Mutating a minibinder against a YmaF family protein

Target, a YmaF family protein from Bacillales: MEHAHPFYLEWWNLYRPPDAHEHNMSGVTSYDVGHHHRYAGMTEPADDVPGHVHAYAFETSFDDGHTHRIRGVTGPAIPLPDGRHYHVFGGVTTVAGRVPHSHRYGGATDVR

Starting binder: GPERLSPADVERLVDAMAPVDAELFDVDPDDVREVFREIAAEADGTLNDLIDALNAIDVEAHDALERRIRRAAQ

Modelled complex:
Amino acid sequence: MEHAHPFYLEWWNLYRPPDAHEHNMSGVTSYDVGHHHRYAGMTEPADDVPGHVHAYAFETSFDDGHTHRIRGVTGPAIPLPDGRHYHVFGGVTTVAGRVPHSHRYGGATDVR
Amino acid sequence: GPERLSPADVERLVDAMAPVDAELFDVDPDDVREVFREIAAEADGTLNDLIDALNAIDVEAHDALERRIRRAAQ
Repeated sequence: MEHAHPFYLEWWNLYRPPDAHEHNMSGVTSYDVGHHHRYAGMTEPADDVPGHVHAYAFETSFDDGHTHRIRGVTGPAIPLPDGRHYHVFGGVTTVAGRVPHSHRYGGATDVR
Repeated sequence: GPERLSPADVERLVDAMAPVDAELFDVDPDDVREVFREIAAEADGTLNDLIDALNAIDVEAHDALERRIRRAAQ
């Protein structure tokens, strides 16, 4: 008589990488070449181990006829007393626009 | 009563964010901290609400910081 193998019974429903999570990033870029962009995106997932970072890559709002890419890696997790954390981020967008230019951006992720 | 922002959490956030913005915008990080503290003093929400407010500021173009940069350049 055959029996079910425990590891494949609902393993994909019970399998959960420990502490995997994402953060929201949002804000406004620097004002350059007569405009700025808004951004709102989500980091890539990471495990919640001490000092972890998140990669991110997404586009800004469409303003002045174009978008830019925001791509980088956050700083390490900054813990709060209640056990949640956030990260700081900052960088320079990709070059875009009729007159080639970039914008600066910086902030903190939401608290998770 | 309504939940208030912890001064320690605000200072931790300001101390983490200000050096990054100061380097990106080539300004004194103490000036950035002062601007962020000014915004935090009027904040009336959660830490996430304060984060949203700070992220929405163009630090280089903020009126208080711009005024200080102009005075220092004299």

All structures and changes in binding described here are computed predictions, not measurements.

Round 1. L13Y changes a leucine in the binder's first helix that packs against the target's Tyr86 and hydrogen-bonds to it through its own backbone. The modelled interface deteriorates sharply. Tyr13 still touches Tyr86, but the hydrogen bond is gone, the binder shifts, and its Asn48 loses hold of target Asp110 and Val111. The ring is probably too bulky to let the helix sit as before.

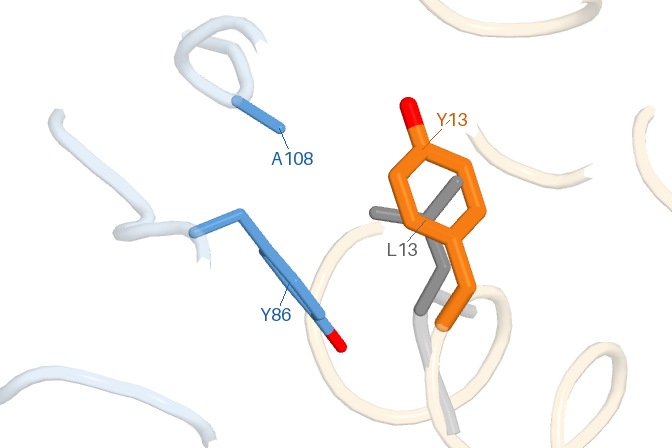
L13Y near target Tyr86 and Ala108, with the old side chain gray, the new one orange and target residues blue. Only one of the repeated predictions is pictured each time, with dashes for its possible hydrogen bonds; only those that persist from model to model count as bonds in the text.

Round 2. R12E reverses the charge of a first-helix residue lying against target Ile78. Computed binding is about the same, and the starting design stays. Glu12 keeps that contact, and binder Asp9 now touches target Leu80. The contact with Ile78 seems to depend on the side chain's carbon stem more than its charge.

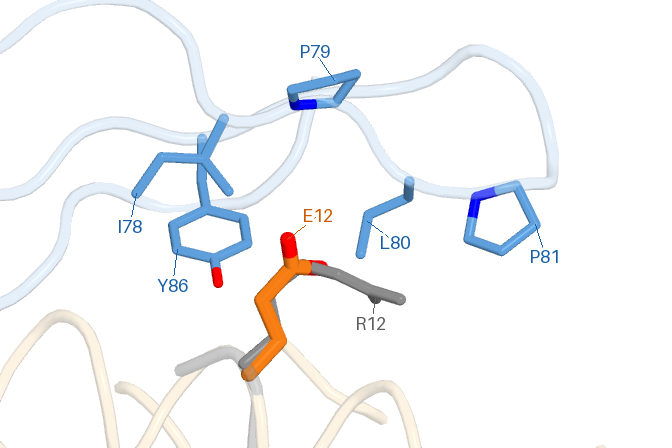
R12E beside target Ile78, Pro79, Leu80, Pro81 and Tyr86.

Round 3. D52G removes a third-helix side chain that only grazes target Ser26. The variant scores level with the starting design and is set aside. Gly52 makes no lasting contact, while binder Glu3 gains a salt bridge to target Arg84. The aspartate apparently contributes little.

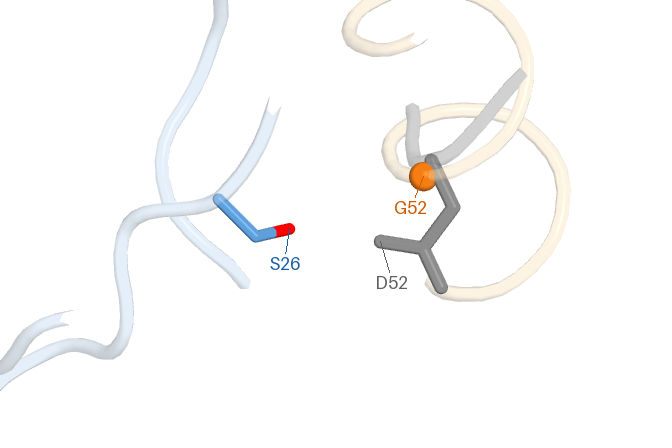
D52G next to target Ser26.

Round 4. R12Y puts an aromatic ring where the binder's arginine meets target Ile78. This is expected to be a much weaker binder. Tyr12 still packs on Ile78, so the contacts do not explain the drop. A rigid ring may fit less easily here than a flexible chain.

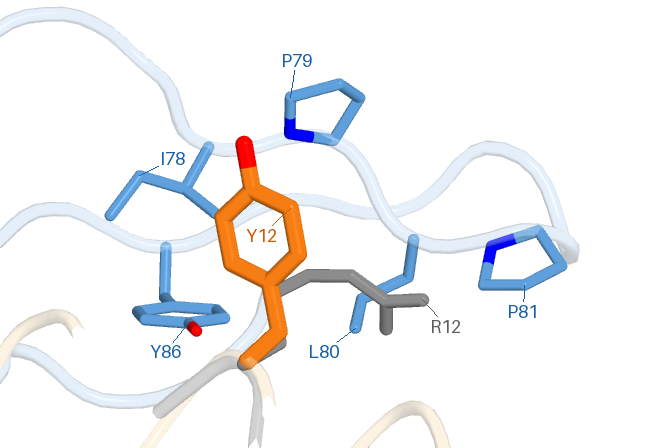
R12Y with target Ile78, Pro79, Leu80, Pro81 and Tyr86.

Round 5. N55I replaces a third-helix asparagine that hydrogen-bonds to the backbone of target Ser26 and Ala108, makes a backbone-to-backbone bond with Val28, and rests on Gly107. By the score, the variant is far inferior. It cannot be placed on the target with confidence, so its contacts are unknown. Isoleucine has no amide, and the likely cost is that exposed backbone groups on the target's strands lose their partner.

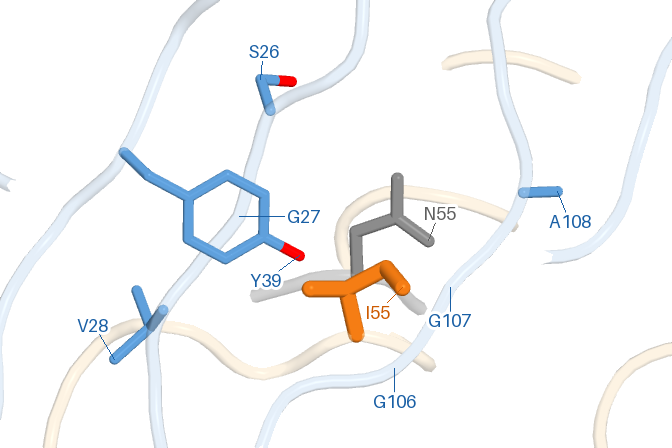
N55I, laid onto the earlier design's pose, with target Ser26, Gly27, Val28, Tyr39, Gly106, Gly107 and Ala108.

Round 6. D21Q lengthens and neutralizes a first-helix residue that just brushes target Gly106 and Gly107. The modelled interface improves, and this becomes the best design so far. Gln21 hydrogen-bonds to the backbone of Gly107. Elsewhere, binder Val20 packs on target Phe89, the backbone of binder Glu23 bonds to target Arg104, and the Glu3 salt bridge to target Arg84 appears. Glycines leave a strand's backbone accessible, and glutamine probably suits it by reaching farther and offering a hydrogen-bond donor that aspartate lacks.

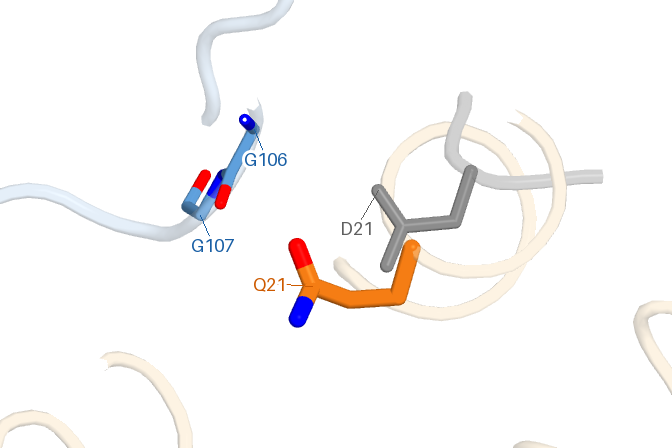
D21Q beside target Gly106 and Gly107.

Round 7. D9A trims a first-helix aspartate that touches target Leu80 in the best design so far, which now carries D21Q. Computed binding hardly moves, and the mutation is not kept. Ala9 has no steady contact, while binder Arg12 gains a hydrogen bond to the backbone of target Pro79. The contact with Leu80 is either minor or offset by that bond.

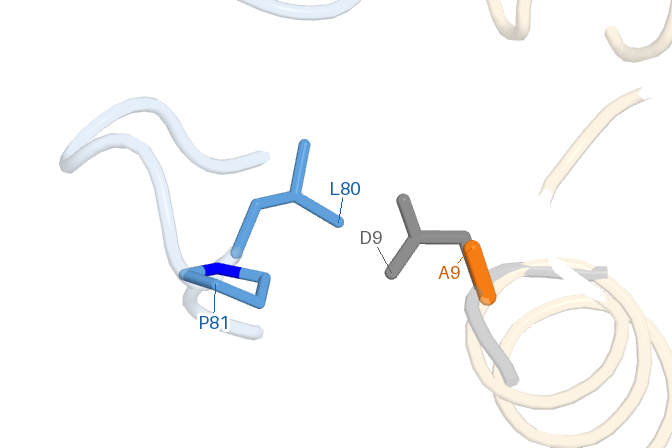
D9A near target Leu80 and Pro81.

Round 8. N48Q extends a third-helix asparagine that packs on target Asp110 and Val111 and hydrogen-bonds to the Val111 backbone. The variant scores about the same as the best design so far and is dropped. Gln48 keeps the bond and the Asp110 contact, but neither it nor binder Leu47 packs on Val111. The Glu3 salt bridge also goes, while binder Val20 gains target Gly90. Either amide seems able to serve this target loop.

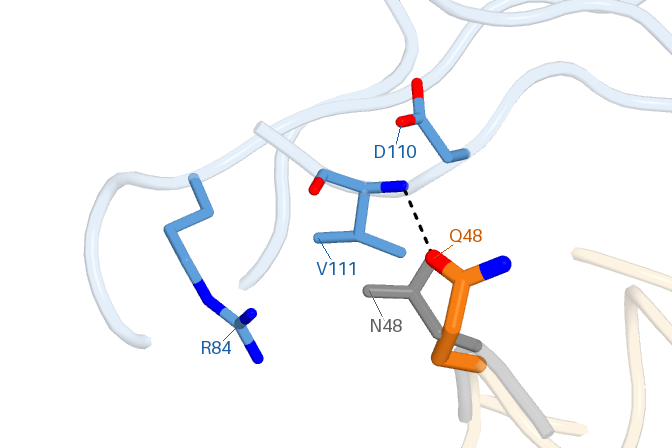
N48Q with target Arg84, Asp110 and Val111.

Round 9. R12K keeps the positive charge on the binder residue against target Ile78. The modelled interface is no better and no worse, so arginine stays. Lys12 packs on Ile78 and bonds to the backbone of target Pro79. The Glu3 salt bridge is lost, as are the hydrogen bonds from binder Gln21 to target Gly107 and from binder Asp58 to target His36. Gains and losses may cancel, or these bonds may each count for little.

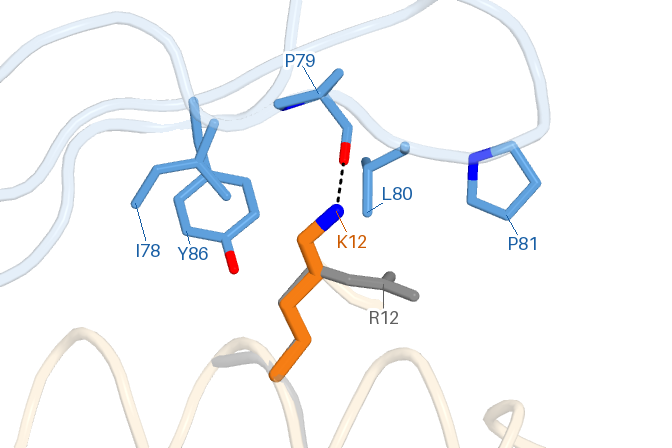
R12K alongside target Ile78, Pro79, Leu80, Pro81 and Tyr86.

Round 10. R12Q places a neutral amide at that same contact with target Ile78. Predicted binding is essentially unchanged, and arginine is again retained. Like lysine, Gln12 packs on Ile78 and bonds to the Pro79 backbone. Positive, negative and neutral chains all perform alike, which suggests that a slim, flexible shape matters more than charge.

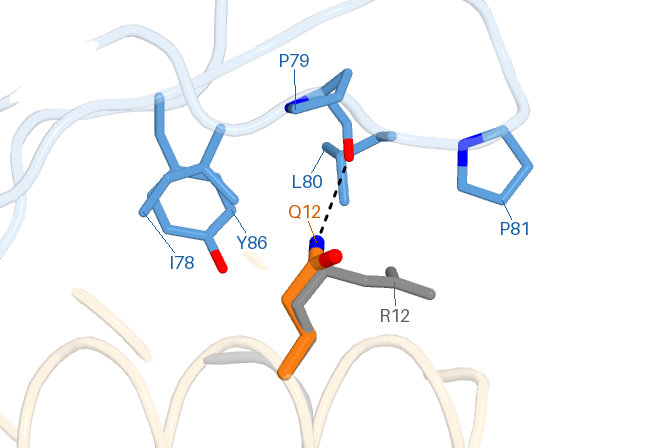
R12Q near target Ile78, Pro79, Leu80, Pro81 and Tyr86.

Round 11. E23L alters a first-helix residue whose link to the target is a hydrogen bond from its own backbone to Arg104. The score does not separate the two designs, and glutamate stays. Leu23 makes the same bond and adds nothing, as is reasonable for a contact that does not use the side chain.

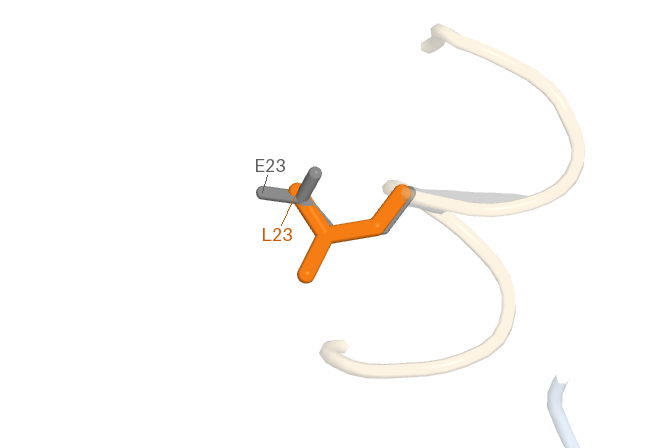
E23L, with no target residue close enough to be drawn.

Round 12. E3D shortens the acidic residue in the binder's N-terminal loop that pairs with target Arg84. The variant is expected to bind about as well and is not adopted. Asp3 preserves the salt bridge, presumably because the loop and the arginine are flexible enough to make up the distance.

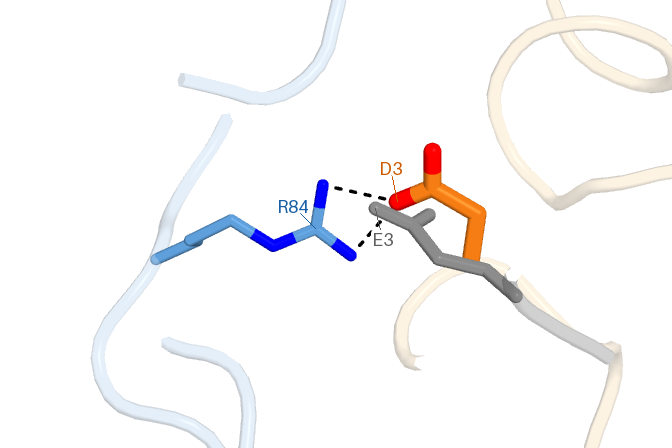
E3D with target Arg84.

Round 13. E23W installs a large ring on the binder residue whose backbone bonds to target Arg104. Computed binding holds steady, so the best design so far stands. Trp23 keeps the bond and packs on target Gly91, Val92 and Arg104. Binder Gln21 switches its bond from target Gly107 to Gly106, binder Val20 leaves target Phe89, and the Glu3 salt bridge disappears. The added packing may merely offset these losses.

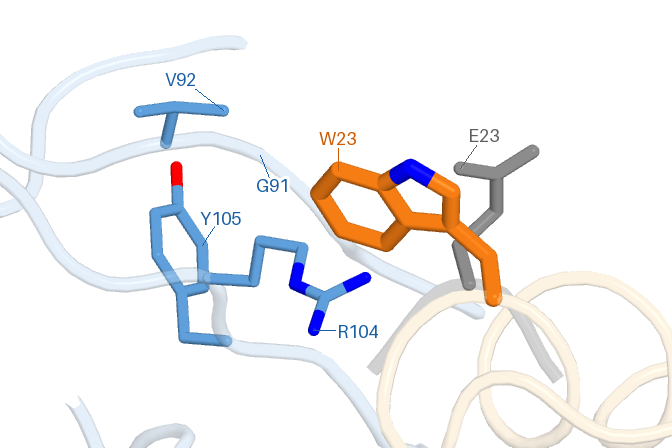
E23W against target Gly91, Val92, Arg104 and Tyr105.

Round 14. E3I removes the binder's negative charge opposite target Arg84. The variant scores on a par with the best design so far and is not carried forward. Ile3 makes no steady contact with the target. The salt bridge therefore looks dispensable, as solvent-exposed ion pairs often are.

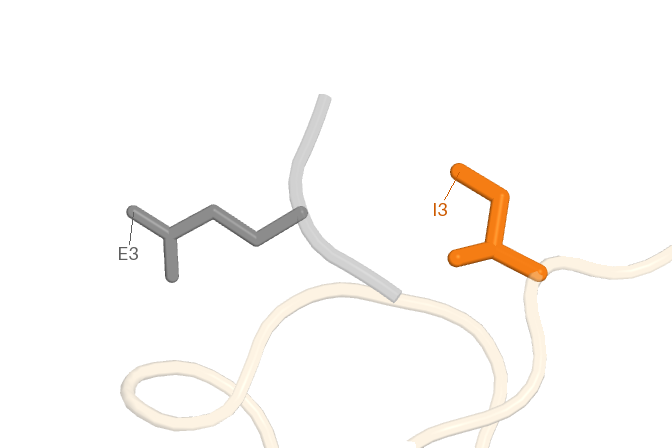
E3I, with the old binder laid onto the new pose and no target residue close enough to be drawn.

Round 15. E23F brings a smaller aromatic ring to the binder position linked by its backbone to target Arg104. The modelled interface is of much the same quality, and glutamate remains. Phe23 keeps the bond and covers target Gly91, Val92 and Arg104, while binder Gln21 again moves from Gly107 to Gly106. With both rings giving no net gain, extra packing on this patch seems to be worth little.

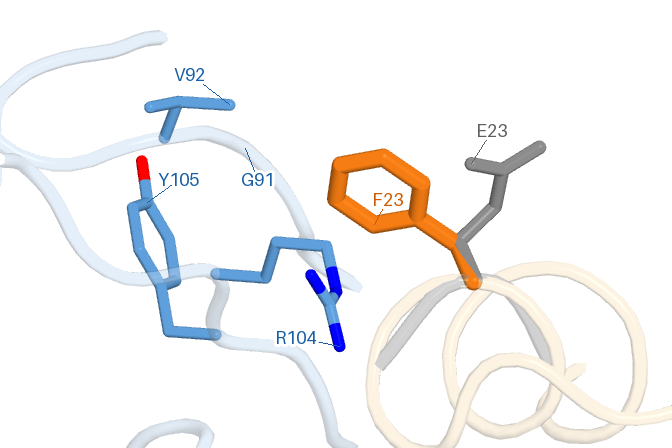
E23F against target Gly91, Val92, Arg104 and Tyr105.

Round 16. L13I swaps the binder leucine that packs on and hydrogen-bonds to target Tyr86 for its isomer. Computed binding goes down. Ile13 still packs on Tyr86, but the backbone bond passes to binder Arg12, which leaves target Ile78. Binder Ala16 now touches Tyr86, Val20 trades target Phe89 for Val88, and Gln21 loses its bond to target Gly107. Branching next to the backbone probably nudges the helix out of position, so equal size and hydrophobicity are not enough.

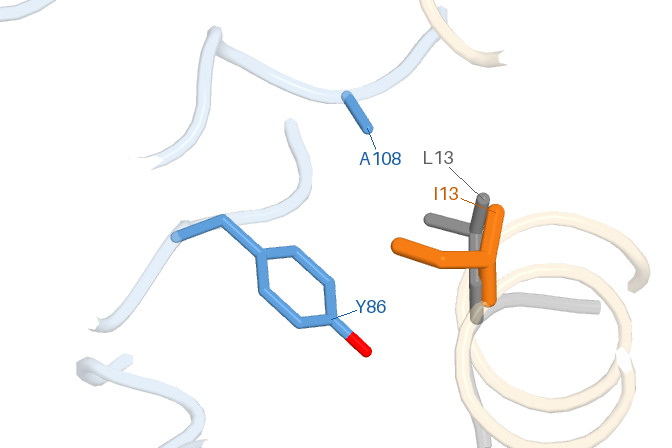
L13I near target Tyr86 and Ala108.

Round 17. V59P changes a valine at the start of the binder's fourth helix that has no regular contact with the target. The variant is superior by the score and becomes the best design so far, carrying D21Q/V59P. Pro59 packs on target Arg38, and binder Val20 gains target Gly90, Gly106 and Gly107. Binder Gln21 loses its bond to Gly107, Asp58 its bond to target His36, and Leu24 its packing on target Arg104. Proline is well suited to a helix's first turn, so it may steady this part of the binder as well as adding a contact.

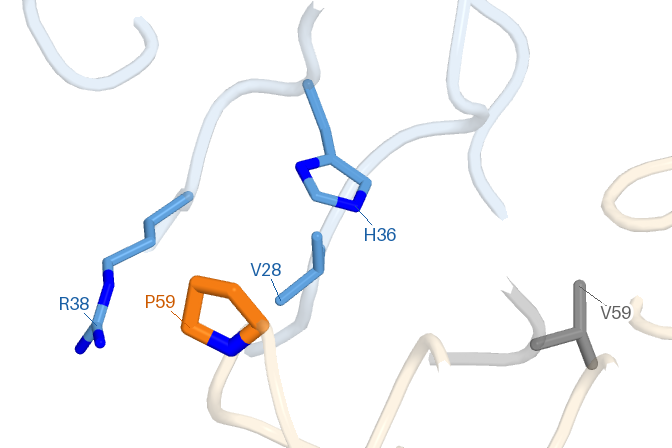
V59P, with the old binder laid onto the new pose, near target Val28, His36 and Arg38.

Round 18. L13N puts a small polar residue in place of the binder leucine on target Tyr86. The variant scores far below the best design so far. Asn13 touches Tyr86 and hydrogen-bonds to it, but the original backbone bond is lost. The first helix rearranges its contacts, giving up target Leu80, Ile78 and Gly107 through Asp9, Arg12 and Met17, while Met17 gains Tyr86 and Val20 gains Val88. Tyrosine, isoleucine and asparagine all forfeit the backbone bond at position 13, suggesting that leucine's nonpolar shape is what seats the helix.

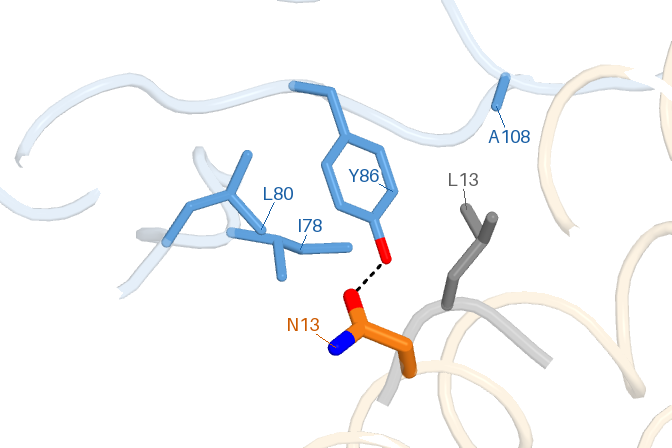
L13N with target Ile78, Leu80, Tyr86 and Ala108.

Round 19. N55F replaces the binder asparagine that now hydrogen-bonds to the backbone of target Ala108. A much weaker binder is predicted. Phe55 packs on target Gly107 and Ala108 but cannot make that bond. The first helix is disturbed too, with Leu13 losing its bond to target Tyr86 and Val20 losing target Gly90. As with isoleucine, a nonpolar side chain seems a poor substitute for an amide facing exposed backbone.

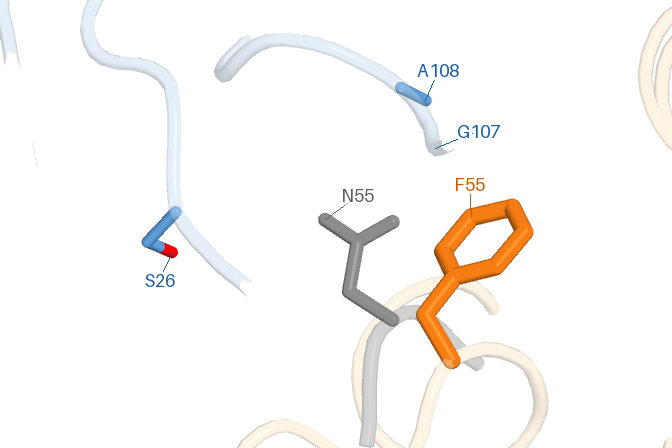
N55F beside target Ser26, Gly107 and Ala108.

The best design overall is D21Q/V59P, which scores far above the starting design and has a confidently predicted interface.

Final binder: GPERLSPADVERLVDAMAPVQAELFDVDPDDVREVFREIAAEADGTLNDLIDALNAIDPEAHDALERRIRRAAQ

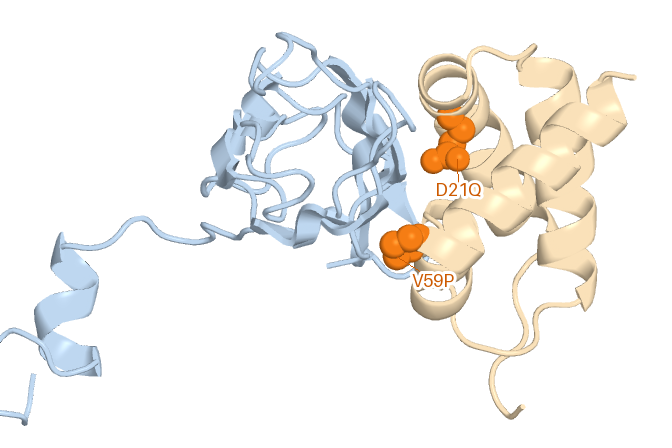
The whole final complex, with the target pale blue, the binder pale orange and the side chains that differ from the start as orange spheres.

The predictions favor a binder that fits closely against this target's glycine-rich strands and offers amides to their backbone. Binder positions 13 and 55 are the most demanding of those tested, preferring leucine against target Tyr86 and asparagine at the backbone of target Ala108. Glutamine at 21 is favored over aspartate and, in the final model, bonds to the backbone of target Gly106. Proline is favored over valine at 59, beside target Arg38, and either asparagine or glutamine serves at 48, by target Val111.

Around these, the binder's nonpolar Met17, Val20, Leu24, Leu47 and Ile51 provide packing, and its His62 and Asp63 hydrogen-bond to the target's Val28 and Thr29 backbone and to His36, respectively. None of these was mutated, so their importance is inferred from contacts alone.

Binder positions 3, 9, 23 and 52 tolerate the substitutions tried without benefit, and position 12 accepts a flexible chain of any charge. The predictions argue against tyrosine at 12, a bulkier, beta-branched or polar replacement at 13, and a hydrophobic residue at 55.